Designing a nanobody against a thioredoxin

How does a binder hold a surface where greasy side chains, charged groups and bare backbone lie side by side? Covering the nonpolar parts is favorable, but every polar group that loses its water needs a new partner. This is the problem posed by our site on thioredoxin from Roseiconus lacunae.

The target sequence: MKEIGESDFQSVVLDSEGVVLVDFWATWCGPCQRQGPVIDELSTEMGKQFVFAKVDIDQHPNLAYEYGIEALPTLMVFKGGKAVEQLVGMHDADQLRKSLESAAAE

The starting nanobody: QVQLVESGGGLVQAGGSLRLSCGASGTTSIFDYMGWYRQASGKQRELVASILIDGGTNYADSVKGRFTISRDNAKNTVYLQMNSLKPEDTAVYYCKAARDLEDPATFYWGQGTQVTVSS

Folding the sequences together gives this model.
């Protein structure tokens, strides 16, 4: 899972024509530490179809503010550079797979 | 509703000291994480110092040895003692607090307090 920030969010997420999952997280966030491995596994399984990235909100607070991130983890699904789904809290692999496939079909 | 209020900012000459305070209202729960961040004009907000409920601390390299973070859990308050201040420490200082043992983990920002260090 690629670590991104303000310098590459545009190119990795907003300029992508496909589906991107962004994990907004922080080092102090206990649930985030459990969510990360789930997404890493998905990125191994589905990385040819979808882009997987994470943003450390303490290192990039302006991004967190811009997207209204008020709780962690928050997973955002982008398609064609537009946010199409926001998932607050931990989500398992089946939930994330469904959200990614749904975004791809739209 | 949880609110964080910073105080103690102001204008100070280089080499001087300030003590920032941040009190939490609207909750009786103790935060697992508390920290100070700063944003200088035209720059991104950066972590200055953080402190965990168990007392563990972390500091930016640029402030190590000059700044000290502490907390008073009975008052639900975090402090930043800033010594040997330099003009490059000029910024708006923001308080942050979080509950990291919950899912989802919640966090809050204060509105900020200005610190200006004159040469």

Residues are numbered sequentially along each chain, with no antibody numbering scheme. Every structure and outcome here is a prediction, with no binding experiment behind it.

At the start, the binder's CDR3 loop lies against the target's W28, its I69 to L72 stretch and its V88 to M90 stretch, while binder residues Y37 and K96 engage the target's D58. Each new design is made from the best design so far and compared with it.

1. Q: The binder's A98, in CDR3, rests against the target's W28. What does the mutation A98->M do? A: It is predicted to weaken binding, and we keep alanine. The variant has no reliable modelled pose, so its contacts are unknown. A long methionine may not fit where a methyl group meets the tryptophan ring.

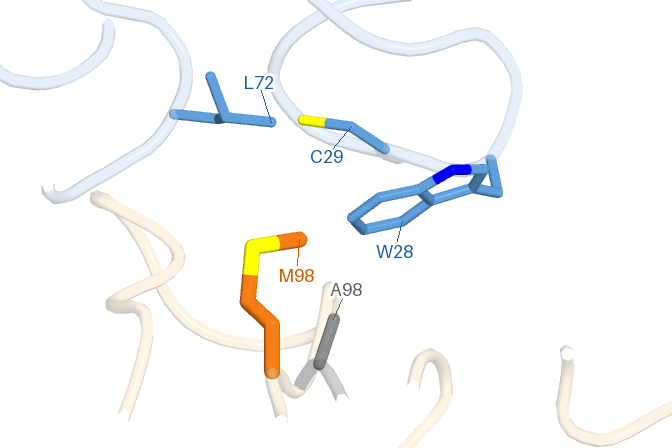
A98->M near the target's W28, C29 and L72, with the old side chain gray, the new one orange and target residues blue, as in all the close-ups. Here and below, any dashes link polar atoms that lie close in one sampled model; a bond that most other predictions lack is treated as absent in the text.

2. Q: The binder's Y33, in CDR1, touches the target's W28, and its F107, in CDR3, lies against the target's W28, I57 and I69 through L72. How do Y33->W and F107->I fare together? A: They bring a large predicted loss and are dropped. No trustworthy pose emerges. Tryptophan adds bulk and isoleucine branches close to the backbone; either could disturb the fit, and we cannot separate them.

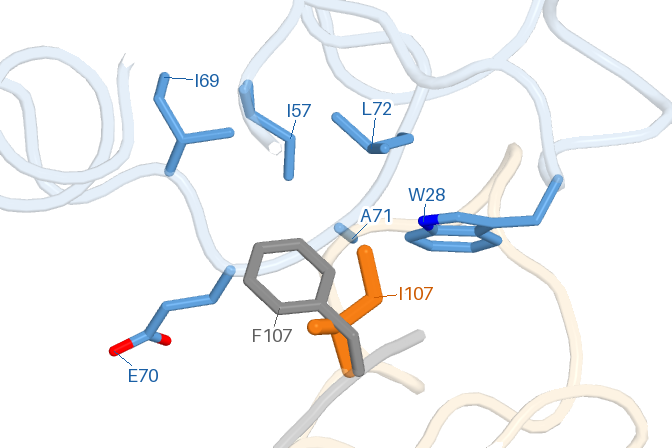
F107->I, overlaid on the earlier pose, with the target's W28, I57 and I69 through L72.

3. Q: The binder's A105, in CDR3, packs against the target's L72 and shares a backbone hydrogen bond with it. What if A105->S accompanies Y33->F, at the tyrosine touching the target's W28? A: The pair is predicted to destabilize the complex greatly, and neither is kept. The binder's placement becomes uncertain. Serine might bring an unpartnered hydroxyl into a nonpolar spot, but this design alone cannot assign blame.

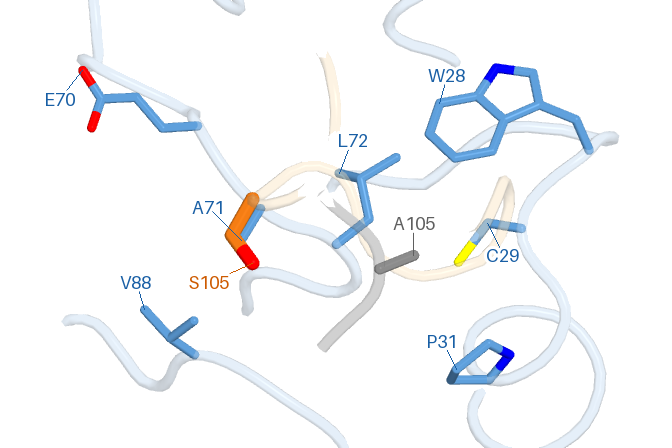
A105->S, overlaid on the earlier pose, near the target's W28, A71 and L72.

4. Q: Return to the binder's F107, spread across the target's W28, I57 and I69 through L72. What comes of F107->L? A: It is predicted to strengthen binding, giving a new best design so far. Leucine still packs against the target's W28, I57, E70 and L72, and its backbone now hydrogen-bonds to that of E70. The binder's framework residue Q44 also reaches the target's N62. A smaller hydrophobic side chain probably lets the backbones approach more closely.

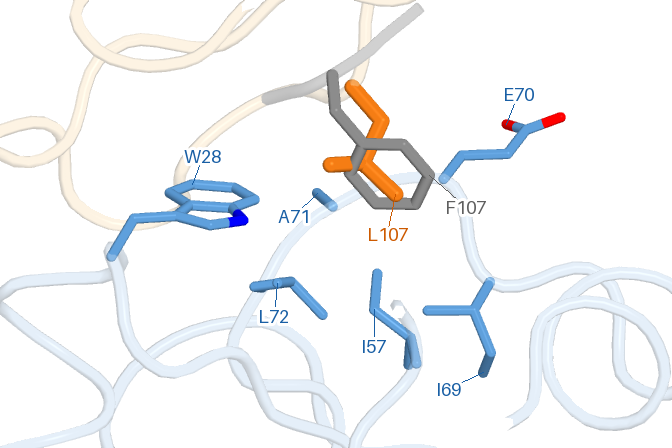
F107->L among the target's W28, I57 and I69 through L72.

5. Q: The binder's Y33 now touches the target's W28 and D58, and hydrogen-bonds to D58. What happens with Y33->F alone? A: Predicted binding is about the same, and tyrosine stays. Phenylalanine gives up D58 but still meets W28, so the hydroxyl seems dispensable. This points toward A105->S as the trouble in design 3, although position 107 was different then.

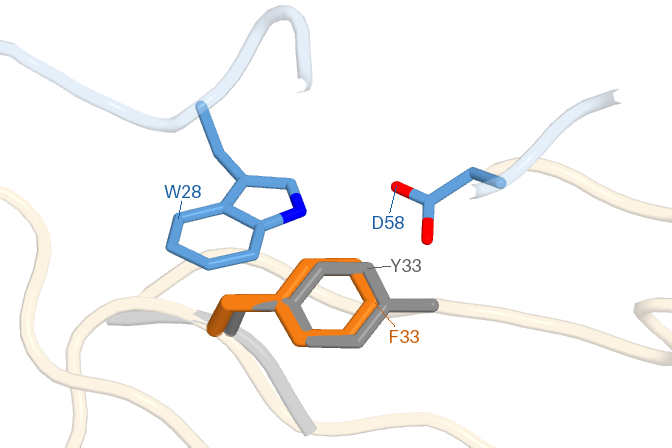
Y33->F beside the target's W28 and D58.

6. Q: The binder's E102, in CDR3, only grazes the target's P31. What should we expect of E102->L? A: The result is a large predicted loss, so glutamate remains. No dependable pose is found, and so faint an original contact does not explain the result.

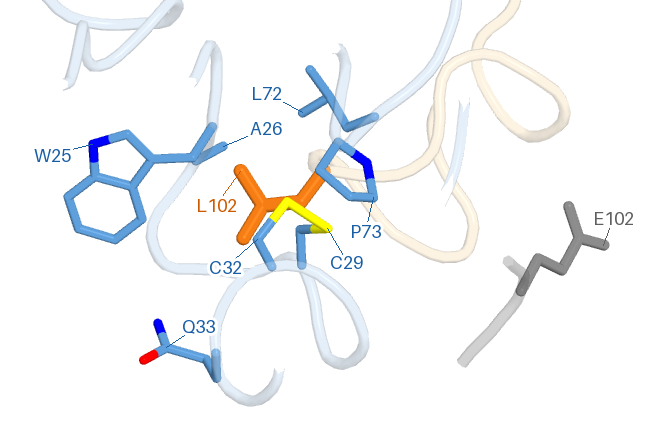
E102->L, overlaid on the earlier pose, with target residues including C29, C32 and Q33.

7. Q: The binder's Y33 meets the target's W28 and D58, while its L107 packs against the target's W28, I57, E70 and L72. How do Y33->L and L107->S fare? A: They are predicted to weaken binding severely and are set aside. The pose is unresolved. Losing the aromatic ring at 33 or the hydrophobic bulk at 107 could each reduce packing around W28.

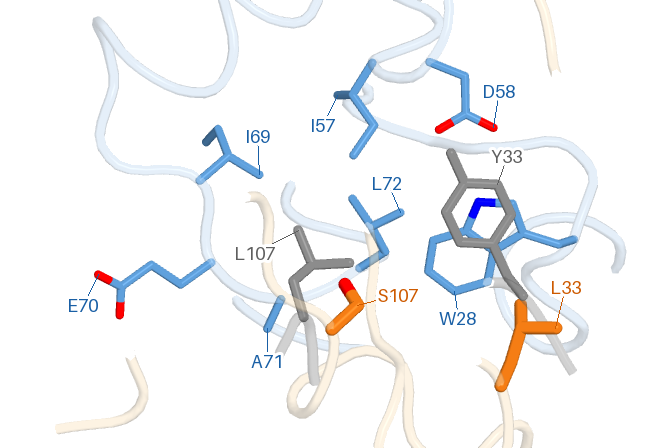
Y33->L and L107->S with the target's W28, I57, D58 and I69 through L72.

8. Q: The binder's L101, in CDR3, just brushes the target's P31. Does L101->I matter? A: Predicted binding hardly changes, and we keep leucine. Isoleucine brushes P31 just as lightly, so this position probably cannot tell the isomers apart.

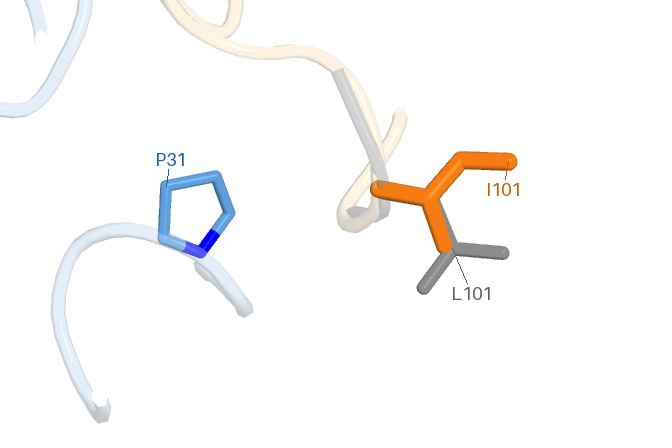
L101->I near the target's P31.

9. Q: The binder's T106, in CDR3, skims the target's E70 and A71, next to L107 on the target's W28, I57, E70 and L72. What do T106->S and L107->T do? A: Together they are predicted to destabilize the complex sharply, and both are discarded. There is no credible pose to inspect. A small polar threonine may cover leucine's patch poorly, but the serine could contribute too.

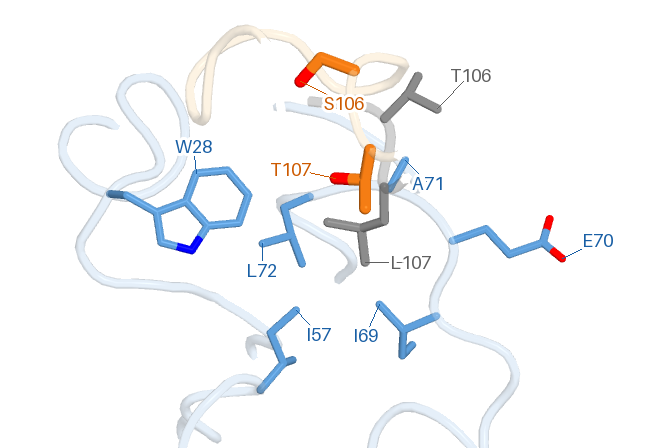
L107->T and T106->S, overlaid on the earlier pose, near the target's W28, I57, E70 and L72.

10. Q: What about T106->S alone, given the binder threonine's light touch on the target's E70 and A71? A: It gives a predicted loss, smaller than that of the pair, and threonine stays. Serine skims the same residues, so contacts offer no explanation. Threonine's branching may favor an extended backbone between binder residues 105 and 107, both of which hydrogen-bond to the target. The comparison also suggests that L107->T added harm in design 9.

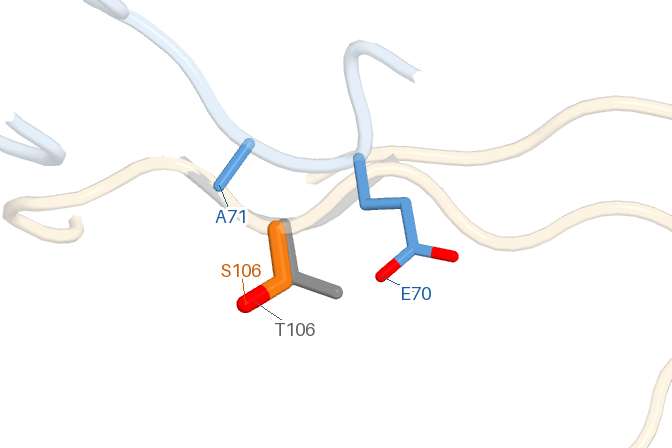
T106->S beside the target's E70 and A71.

11. Q: The binder's L107 packs against the target's W28, I57 and L72, and also its acidic E70. What does L107->R do? A: It is predicted to weaken binding greatly and is not kept. No firm pose results. Although E70 might look like a salt-bridge partner, arginine would probably have to place its charge among nonpolar side chains.

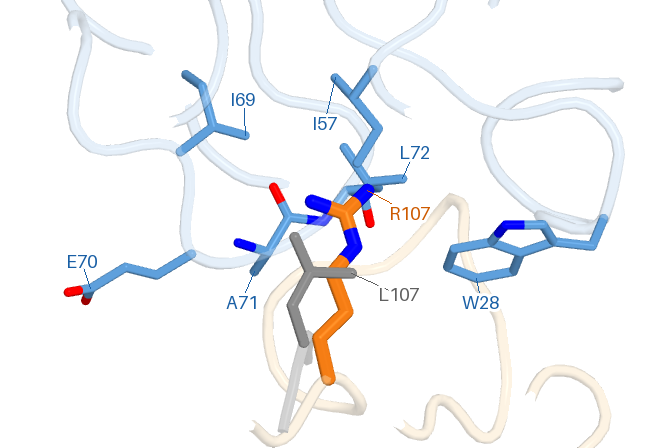
L107->R, overlaid on the earlier pose, with the target's W28, I57, E70 and L72.

12. Q: The binder's P104, in CDR3, sits against the target's A71 and V88. What follows from P104->L? A: It is predicted to stabilize the complex, and this becomes the best design so far. Leucine itself makes only glancing contacts with the target's P31, A71, L72, P73 and G89. Elsewhere, the binder's L52 in CDR2 meets the target's W28, and the backbone of binder E102 hydrogen-bonds to the target's R34. Binder D100 leaves W28 and now bonds to the target's G30 backbone through its side chain instead of its own backbone, while binder D103 leaves P31. Removing proline's constraint may let the loop resettle.

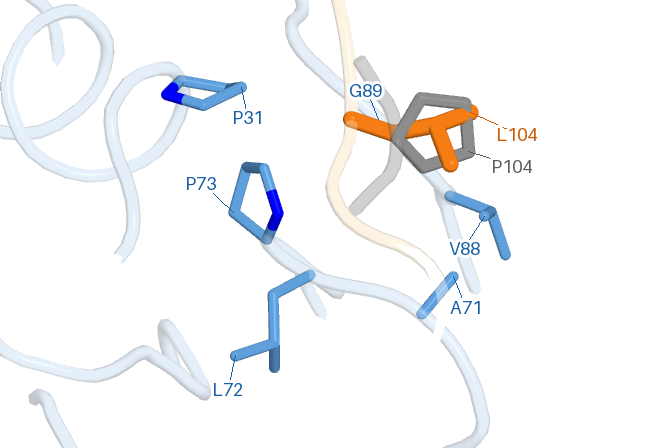
P104->L among the target's P31, A71, L72, P73, V88 and G89.

13. Q: The binder's L107 now packs against the target's W28, I69, E70 and L72, and keeps its backbone bond to E70. How does L107->K fare? A: We see a large predicted loss, and leucine stays. The model cannot place this variant with confidence. As with arginine, the likely cost is removing water from a charge in a largely nonpolar patch.

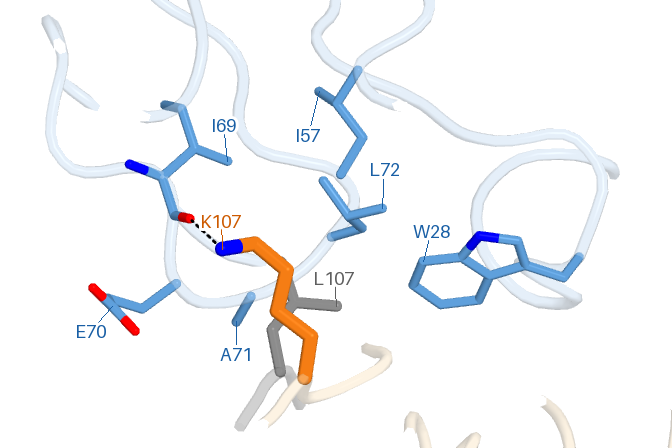
L107->K with the target's W28, I57 and I69 through L72.

14. Q: The backbone of the binder's E102 hydrogen-bonds to the target's R34. What is the effect of E102->R? A: It is predicted to destabilize the complex greatly, so it is dropped. Arginine makes only faint contact with the target's R34 and M90, and the hydrogen bond is gone. Repulsion from R34 is plausible, though it cannot account for the earlier result with leucine.

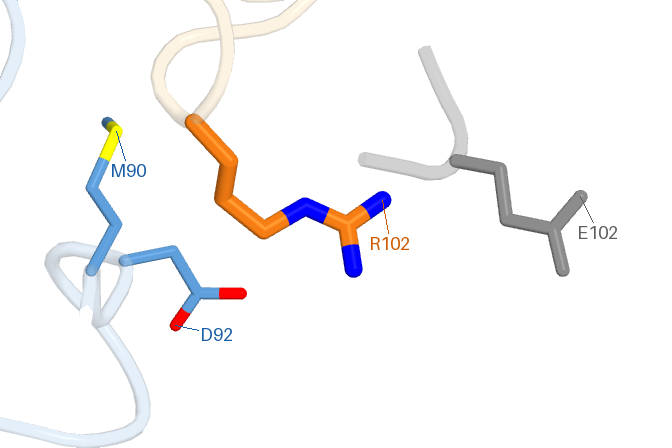
E102->R near the target's M90 and D92, with the earlier binder overlaid on the new pose.

15. Q: In the binder's CDR3, R99 has no lasting target contact, while D100 packs on the target's P31 and hydrogen-bonds to the backbone of G30. What do R99->L and D100->I do together? A: They yield a predicted gain, and both enter the best design so far. I100 packs against the target's W28 and P31, while L99 still has no steady partner. Binder L104 settles onto the target's A71, and binder D103 loses a backbone hydrogen bond with the target's M90. Isoleucine plausibly suits the tryptophan and proline rings better than aspartate does, but neither mutation is tested alone.

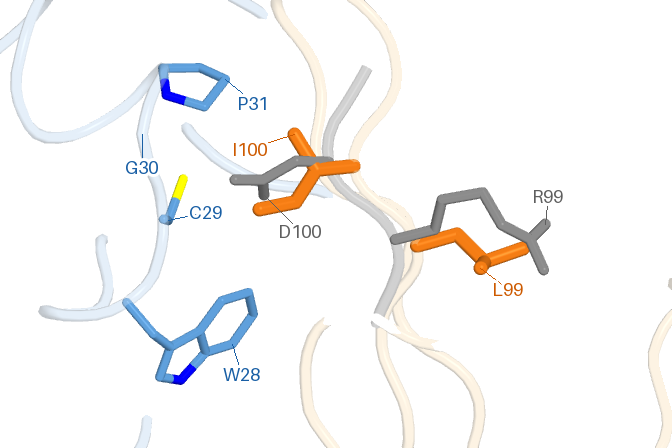
R99->L and D100->I with the target's W28, C29, G30 and P31.

16. Q: The binder's Y33 now packs only against the target's W28, with the target's D58 nearby. What happens with Y33->K? A: It is predicted to weaken binding, and tyrosine is retained. Lysine still touches W28 and forms a salt bridge with D58. However, the binder's Y37 and K96 lose their bonds to D58, and its E102 loses the bond to the target's R34. The new lysine appears to displace existing partners of D58 rather than add to them.

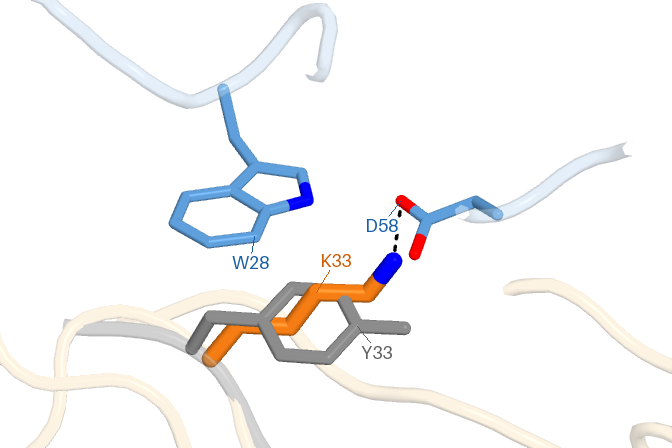
Y33->K beside the target's W28 and D58.

17. Q: The binder's E102 bonds through its backbone to the target's R34, and its T106 skims the target's E70 and A71. How do E102->I and T106->V fare? A: Predicted binding is essentially unchanged, and neither is carried forward. Both new residues keep the old contacts. Binder D103 regains its backbone bond with the target's M90 and binder L107 reaches the target's I69, while binder L104 and A105 lose packing on the target's A71 and W28, respectively. Valine is branched like threonine, which fits our reading of design 10. Position 102 apparently need not be acidic here, and why leucine fared so differently in an earlier background remains unexplained.

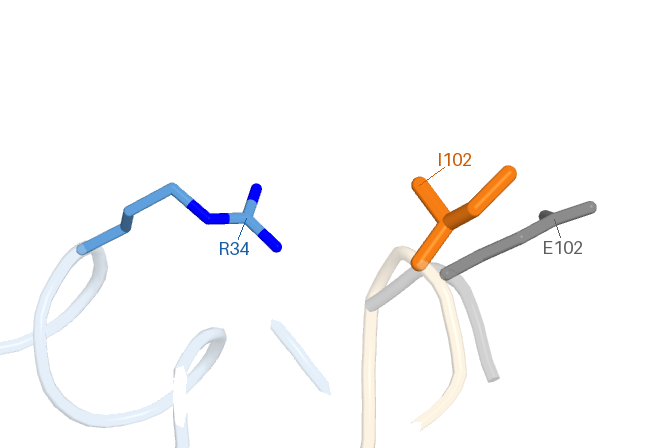
E102->I beside the target's R34.

18. Q: The binder's L104 now packs against the target's A71 and V88. What does L104->I do? A: Predicted binding stays about level, so we keep leucine. Isoleucine packs against the target's G89 instead. Either isomer seems to find some contact, consistent with the idea that leaving proline behind matters more than the exact shape.

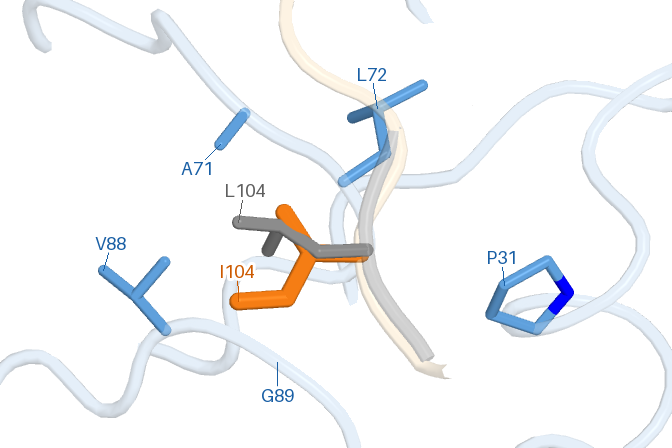
L104->I among the target's P31, A71, L72, V88 and G89.

The best design overall is design 15, which carries R99->L, D100->I, P104->L and F107->L. It has a confidently modelled interface and is predicted to bind far more strongly than the starting nanobody.

Its sequence: QVQLVESGGGLVQAGGSLRLSCGASGTTSIFDYMGWYRQASGKQRELVASILIDGGTNYADSVKGRFTISRDNAKNTVYLQMNSLKPEDTAVYYCKAALILEDLATLYWGQGTQVTVSS

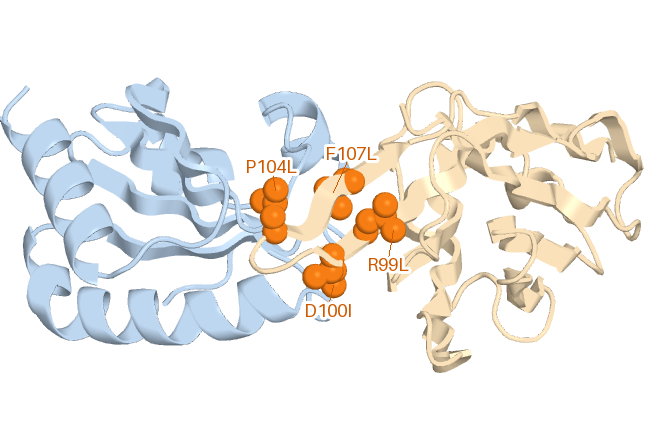
The whole final complex, with the target pale blue, the binder pale orange and side chains that differ from the start as orange spheres.

So what does this target want? The predictions favor nonpolar packing around its W28, supplied by the binder's Y33, L52, A98, I100, A105 and L107. They favor an aromatic ring at binder position 33, alanine at 98 and probably at 105, and leucine or isoleucine rather than proline at 104. At 107 they favor leucine over phenylalanine and strongly disfavor positive charge; designs with serine, threonine or isoleucine there also fare badly, though each carries another mutation.

Polar contacts frame this packing. The backbones of binder A105 and L107 pair with the target's L72 and E70, and a branched residue at 106 may support them. Binder Y37 and K96 hold the target's D58, while the E102 backbone and a salt bridge from D103 engage the target's R34. The predictions favor preserving these partnerships, and avoiding a competing lysine at 33, serine at 106, and leucine or arginine at 102.